# Interface mutations in a minibinder against *Tepidiphilus* RNA 2',3'-cyclic phosphodiesterase

The binder, a 64-residue helical protein, covered a patch of strands and flanking loops on RNA 2',3'-cyclic phosphodiesterase from *Tepidiphilus*. All structures and effects were computed by comparing modelled interfaces, and none was measured.

Target sequence: MVERSGDRTKVRLFYALWPPRAWAQAWHEAARRWARGRIAVKVVPPERLHLTLVFVGDVPCERLGAFLALGAAMGAPPDEPLVLDRFECWGGPRVACLSGPPPQGAWARFIERLAQEARALGAKVEHRPFRPHVTLARKVSPEAFDASGLGLPLPLTWPAAGFRLIRSESGPEGLRYLTAGEFS

Starting binder sequence: DKELAEELYDFIEWLYNNPDKEILFYKFNVTEEQYEEVLKALKNGEYPPSNDLAQKLQSYYFSL

Backbone model:
């Protein structure tokens, strides 16, 4: 049949907090210093540093407007501090990340509402506790992980207001993130 | 890029062997055959992935 509906009929989306450029640079530089001598480790470049709120996944491209409207309807993220209080390795995905405890107040309600509304729009959002984190490095060996030497003061509070809808695209140089919308 | 294919392969293999692999099937509606097809392509060095499921899993992995 007609093939016009191929690889260009969908978009890949997630909602995230994006750090200010200066903070992204500082976190990246700390991760680079921490990773010295760890040959296999891949440090995340500053432009890819983020804190995922809700992973949406594939949706038909004509639904992009609905997810943008959802982001706008959510409005500003909560004033409640979102805290990252440790640097740790997650052995399954083999990442080293800044992470914090699951929030229990306004952030918990914000994430649950965003996830519920995304599901109502057709997204397959899993029912798991939100664990805030920023991946700083990948290909990290859990058995050799050592949190010392990062040099960032912890705990830290997420430094900026607003959140974004991000579109993921595969390209010849790997995955790219494009901001589809910003909400505040 | 063969290194990126290996990285994604390792993540997908870990998901399959995770005690919560039912989330993988719920979230991505994967059959065993589709899973094996994705791993085979990545093991052969295909990157960026052309397979639709592999692209979904790539997006998920790098959003972590």
């Amino acid at each position: 049949m007609v093939e016009r509906s191929g690889d260009r009929t969908k978009v890949r989306l997630f909602y995230a907090l994006w750090p200010p450029r200066a903070w992204a640079q500082a976190w990246h530089e700390a991760a680079r210093r921490w990773a010295r001598g760890r040959i296999a480790v891949k440090v995340v470049p500053p432009e890819r540093l983020h804190l995922t709120l809700v992973f949406v996944g594939d949706v038909p491209c004509e639904r992009l407007g609905a997810f943008l409207a959802l982001g706008a309807a959510m409005g500003a993220p909560p004033d409640e501090p979102l805290v990252l209080d440790r640097f740790e390795c997650w052995g399954g995905p083999r990442v080293a990340c800044l992470s914090g405890p699951p929030p229990q107040g306004a952030w918990a309600r914000f994430i649950e509402r965003l996830a519920q509304e995304a599901r109502a729009l057709g997204a397959k959002v899993e029912h798991r506790p939100f664990r805030p984190h920023v991946t700083l490095a990948r290909k990290v060996s859990p058995e050799a992980f050592d949190a010392s030497g990062l040099g960032l003061p912890l705990p830290l509070t997420w430094p900026a207001a607003g959140f974004r809808l991000i579109r993921s695209e595969s390209g010849p140089e790997g995955l790219r993130y494009l901001t589809a919308g910003e909400f505040s | 890029d063969k290194e990126l294919a290996e990285e994604l392969y390792d993540f997908i293999e870990w998901l399959y062997n995770n005690p919560d692999k039912e989330i993988l099937f719920y979230k991505f509606n994967v059959t065993e055959e589709q899973y094996e097809e994705v791993l085979k392509a990545l093991k052969n060095g295909e990157y960026p992935p052309s397979n639709d499921l592999a692209q979904k899993l790539q997006s998920y992995y790098f959003s972590l």

The binder's helix 4 lay across the target's R12, F55 and R138, while helix 1 reached the target loops bearing K42 and P93. Each mutant was compared with the baseline, the best design up to that point.

## Y26T and Y61D

According to the structural model, Y26T with Y61D decreased binding. The binder's Y26, in helix 2, had only grazed target residues K124 to E126, whereas Y61, in helix 4, had rested against target R138 and hydrogen-bonded to it through the backbone. The mutant could not be placed reliably. Losing the ring beside R138 may have mattered, but neither mutation was tested alone.

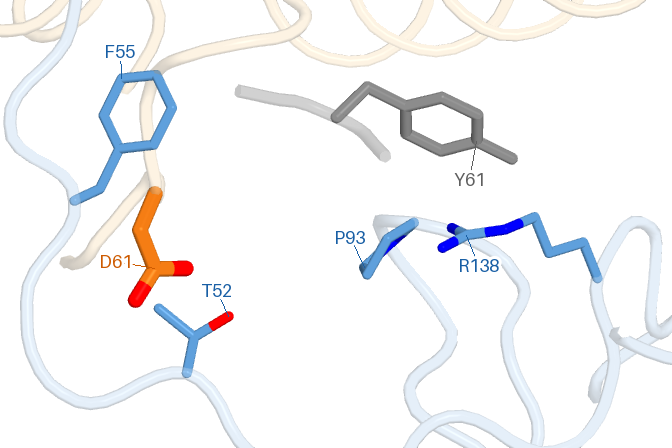
Y61D is overlaid on the earlier pose near target T52, F55, P93 and R138, with the old side chain gray, the new one orange and target residues blue. Only one of the repeated predictions is pictured each time, with dashes for its possible hydrogen bonds; a bond that most other predictions lack is treated as absent in the text.

## Q55Y

For the Q55Y mutant, predicted binding stayed about the same. The helix 4 glutamine had hydrogen-bonded to target R12, while tyrosine only brushed R12 and S170. Binder S59 lost contact with target F55, and binder E7 gained a salt bridge to target K42. The glutamine's bond thus appeared dispensable or offset, and the baseline stood.

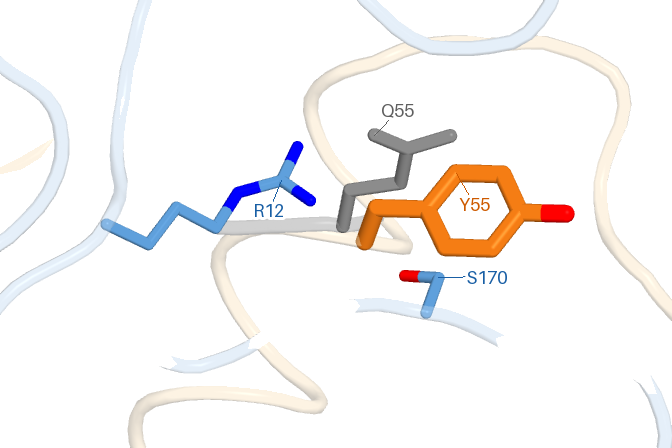
Q55Y is shown with target R12 and S170.

## S59R

The predicted outcome of S59R was a loss of binding. This helix 4 serine had touched target F55 and hydrogen-bonded to S168, and no dependable pose emerged with arginine. A long, positive side chain probably fitted poorly in this space close to target R12.

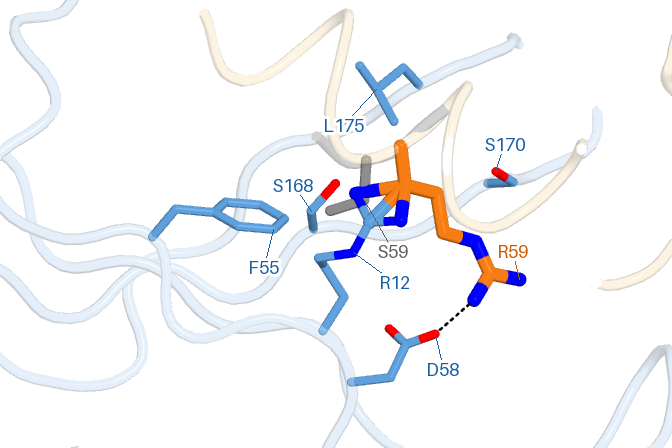
S59R is shown among target R12, F55, D58, S168, S170 and L175.

## Q58N and Y61F

The Q58N, Y61F form was expected to grip the target about as tightly as the baseline. In helix 4, the shorter asparagine gave up glutamine's hydrogen bond to target S170 and scarcely reached L175. Phenylalanine met target P93 instead of R138. Binder F62 lost its backbone bond to R138, while binder E7 gained a salt bridge to it. These shifts may have balanced, and the pair was not kept.

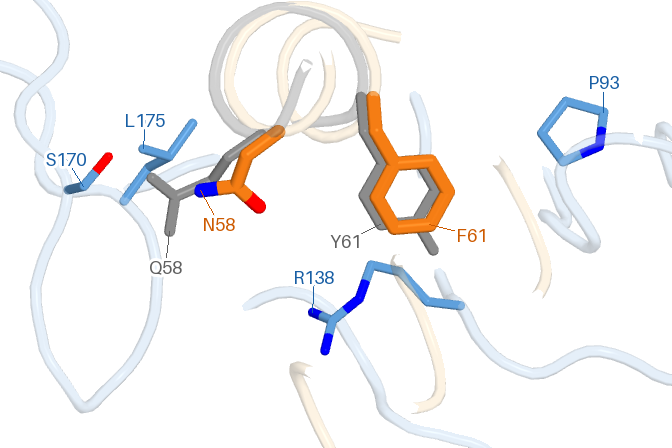
Q58N and Y61F are shown with target P93, R138, S170 and L175.

## E3Q and D20K

In the model, E3Q with D20K weakened binding and left the pose uncertain. Binder E3, in helix 1, had formed a salt bridge with target K42, which neutral glutamine cannot make. The loop residue D20 had no consistent target contact. Both mutations made the binder more positive, plausibly a drawback on a surface rich in arginine and lysine.

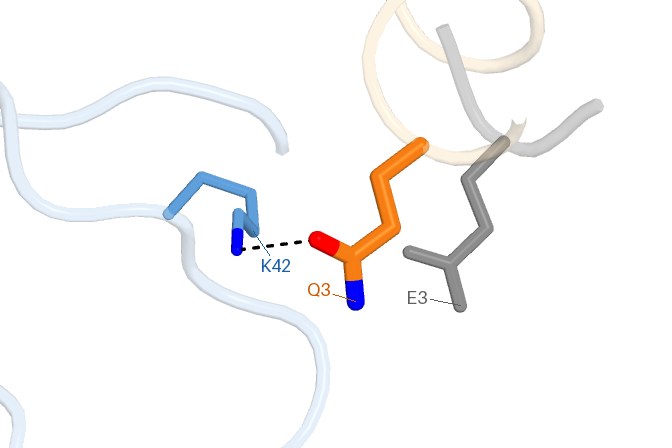
E3Q is shown with target K42.

## F28M and L64T

With F28M and L64T, binding probably deteriorated. The binder's F28, in helix 2, had leaned on target F55. Its terminal L64 had lain against target P93, with backbone hydrogen bonds to T135 and R138. The mutant had no trustworthy pose, and the removal of either the aromatic ring or the leucine's hydrophobic bulk could have been responsible.

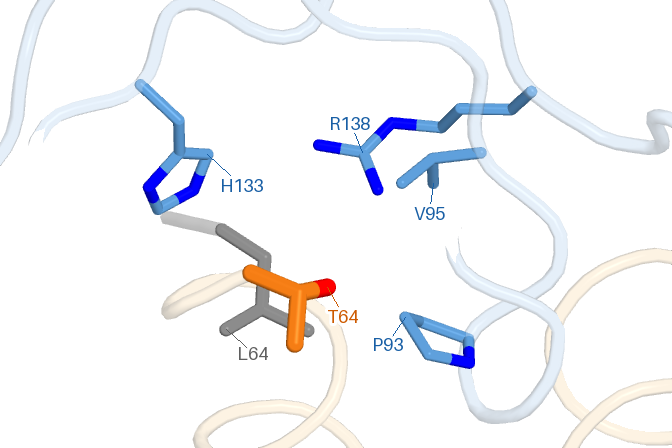
L64T is shown with target P93, V95, H133 and R138.

## D20G

The computed result of D20G was no real change in binding. Neither residue at this binder loop position engaged the target steadily, which may explain the tolerance. Binder P48 gained a contact with target P172, but the baseline was retained.

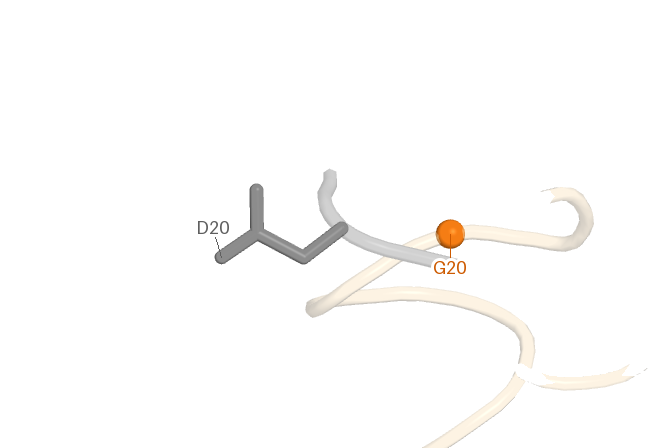
D20G is shown with the old binder overlaid on the new pose and no target residue near enough to draw.

## E7D

The E7D form was predicted to hold the target less tightly. The helix 1 glutamate had lain against target R138 and K139, and the aspartate mutant could not be positioned with confidence. Because the charge was preserved, the shorter reach or aspartate's poorer fit in helices was the likelier cause.

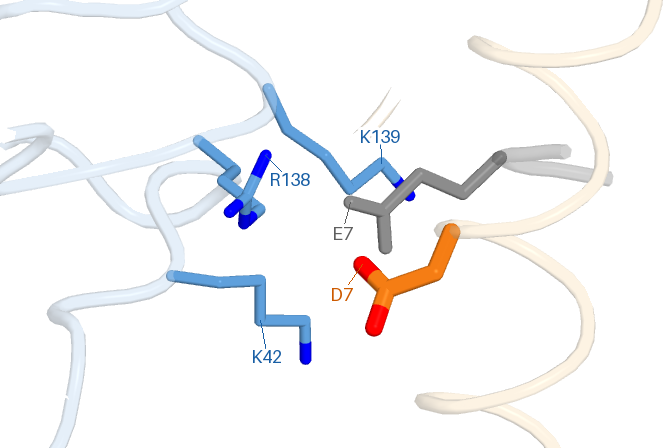
E7D is overlaid on the earlier pose near target K42, R138 and K139.

## Y60T and L64M

Modelling indicated that Y60T with L64M decreased binding, and it yielded no reliable pose. The binder's Y60, in helix 4, had covered target F55 and hydrogen-bonded to E126, a span too long for threonine. Methionine remained hydrophobic but changed the shape that had met target P93. Their contributions could not be separated.

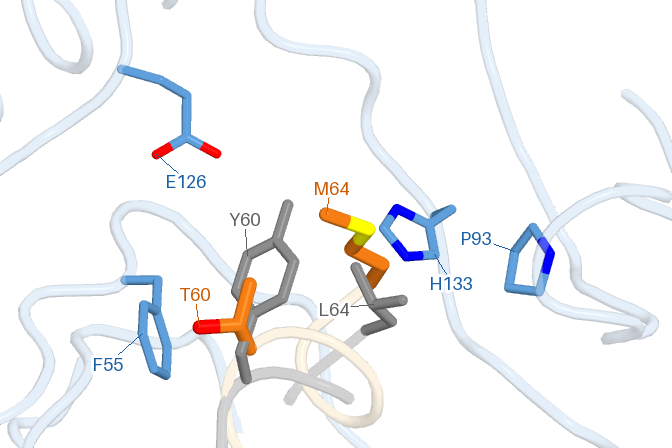
L64M and Y60T are overlaid on the earlier pose near target F55, P93, E126 and H133.

## K56S

For the K56S mutant, predicted binding improved greatly. The helix 4 lysine had pressed against target D58 without forming a salt bridge, whereas serine hydrogen-bonded to it. Binder Q55 shifted its packing from target R12 to S170, and binder P48 reached target P172. A short hydroxyl group apparently suited this site better than a long cation near R12. K56S entered the baseline.

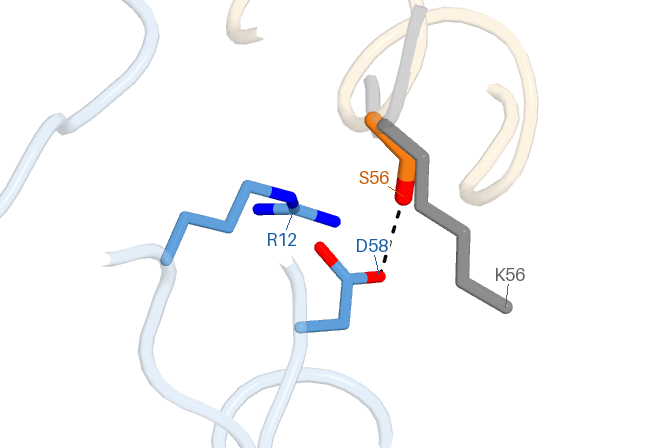
K56S is shown with target R12 and D58.

## P49A and Q55R

The expected outcome of P49A with Q55R was a gain in binding. The binder's loop proline had hardly met target S170, while alanine settled against P172. Arginine replaced glutamine's hydrogen bond to target R12 with bonds to S170 involving the backbones of both chains. Binder L4 joined in at target P172, and Y47 took over from P48 at G171 and P172. A closer fit to this target loop may explain the gain, although neither mutation could be credited alone. Both were carried forward.

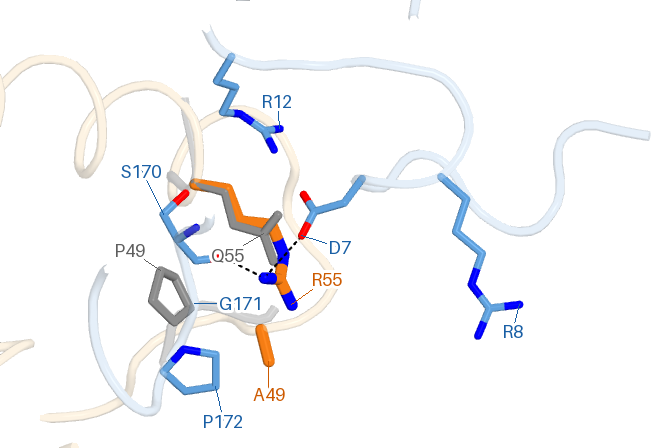
Q55R and P49A are shown with target D7, R8, R12, S170, G171 and P172.

## W14Y

The W14Y form gripped the target less tightly in the model. Like the helix 1 tryptophan, tyrosine lay against target G92 and P93, so the local contacts did not explain the loss. Farther away, binder R55 and Q58 lost hydrogen bonds to the backbone of target S170 and G174, respectively. The larger ring may have helped seat the whole binder.

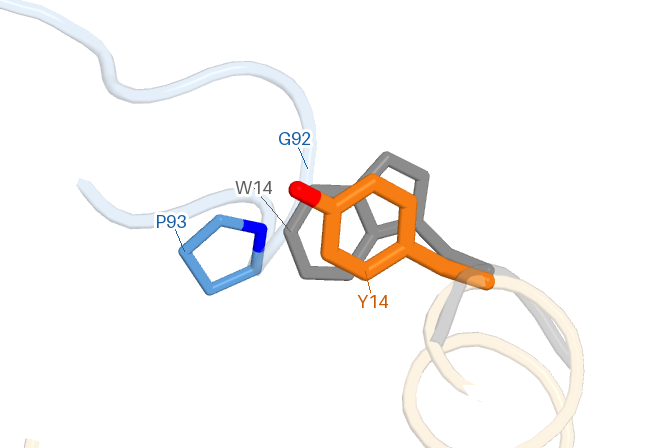
W14Y is shown with target G92 and P93.

## F62L

According to the model, F62L decreased binding sharply. Leucine at this helix 4 position preserved the backbone bonds to target R138 and Y177 and the contacts with R138 and L175. However, binder E3 lost its salt bridge to target K42, and binder L4 and Y47 left target P172. A flat aromatic ring, which can stack against arginine, may have anchored the pose as leucine could not.

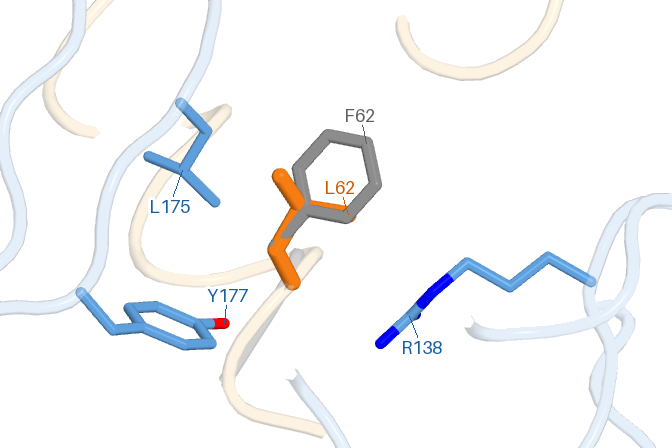
F62L is shown with target R138, L175 and Y177.

## Q58A

For the Q58A mutant, binding probably worsened. In this baseline, binder Q58 had touched target S170 and G171 and hydrogen-bonded to the backbone of G171 and G174. Alanine made no lasting contact, and binder L4 and Y47 again lost target P172. The amide seemed to secure this loop, although asparagine had been tolerated alongside Y61F in the starting design.

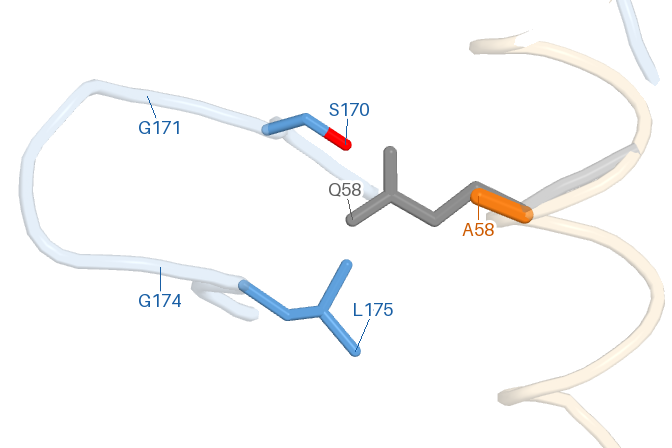
Q58A is shown with target S170, G171, G174 and L175.

## P19E

The computed outcome of P19E was a gain in binding. The binder's loop proline had made no stable target contact, whereas glutamate formed a salt bridge with target R128. Binder Y26 replaced K27 in hydrogen-bonding to target K124, and binder Y60 added packing against target E126. The new charge pair probably extended the interface, and P19E was kept.

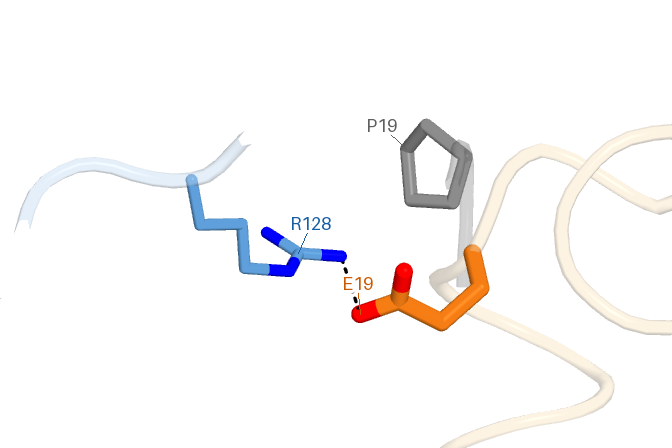
P19E is shown near target R128, with the old binder overlaid on the new pose.

## Final design

The best design carried P19E, P49A, Q55R and K56S. Its interface was modelled with confidence, and its predicted binding far exceeded that of the starting binder.

Final binder sequence: DKELAEELYDFIEWLYNNEDKEILFYKFNVTEEQYEEVLKALKNGEYPASNDLARSLQSYYFSL

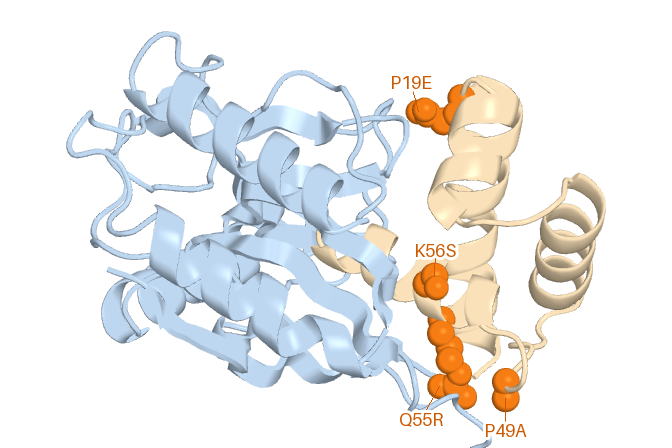
The final complex is shown with the target pale blue, the binder pale orange and the mutated side chains as orange spheres.

## Requirements of the target surface

The predictions favored an interface centered on binder helix 4. It called for phenylalanine at 62 against target R138 and L175, small hydroxyl side chains at 56 and 59 facing target D58 and S168, and an amide at 58 toward the loop around target G171. A49 and R55 were favored as a pair beside that loop. At the edges, the model preferred tryptophan at binder position 14 against target G92, and glutamates at 7 and 19 near target K139 and R128. Binder E3, F28, Y60, Y61 and L64 were changed only in double mutants, so the case for keeping each was less certain.

The changes to avoid were long cations at binder positions 56 and 59, smaller side chains at 7, 14 and 62, and alanine at 58. Even conservative replacements lowered predicted binding, sometimes with their immediate contacts intact.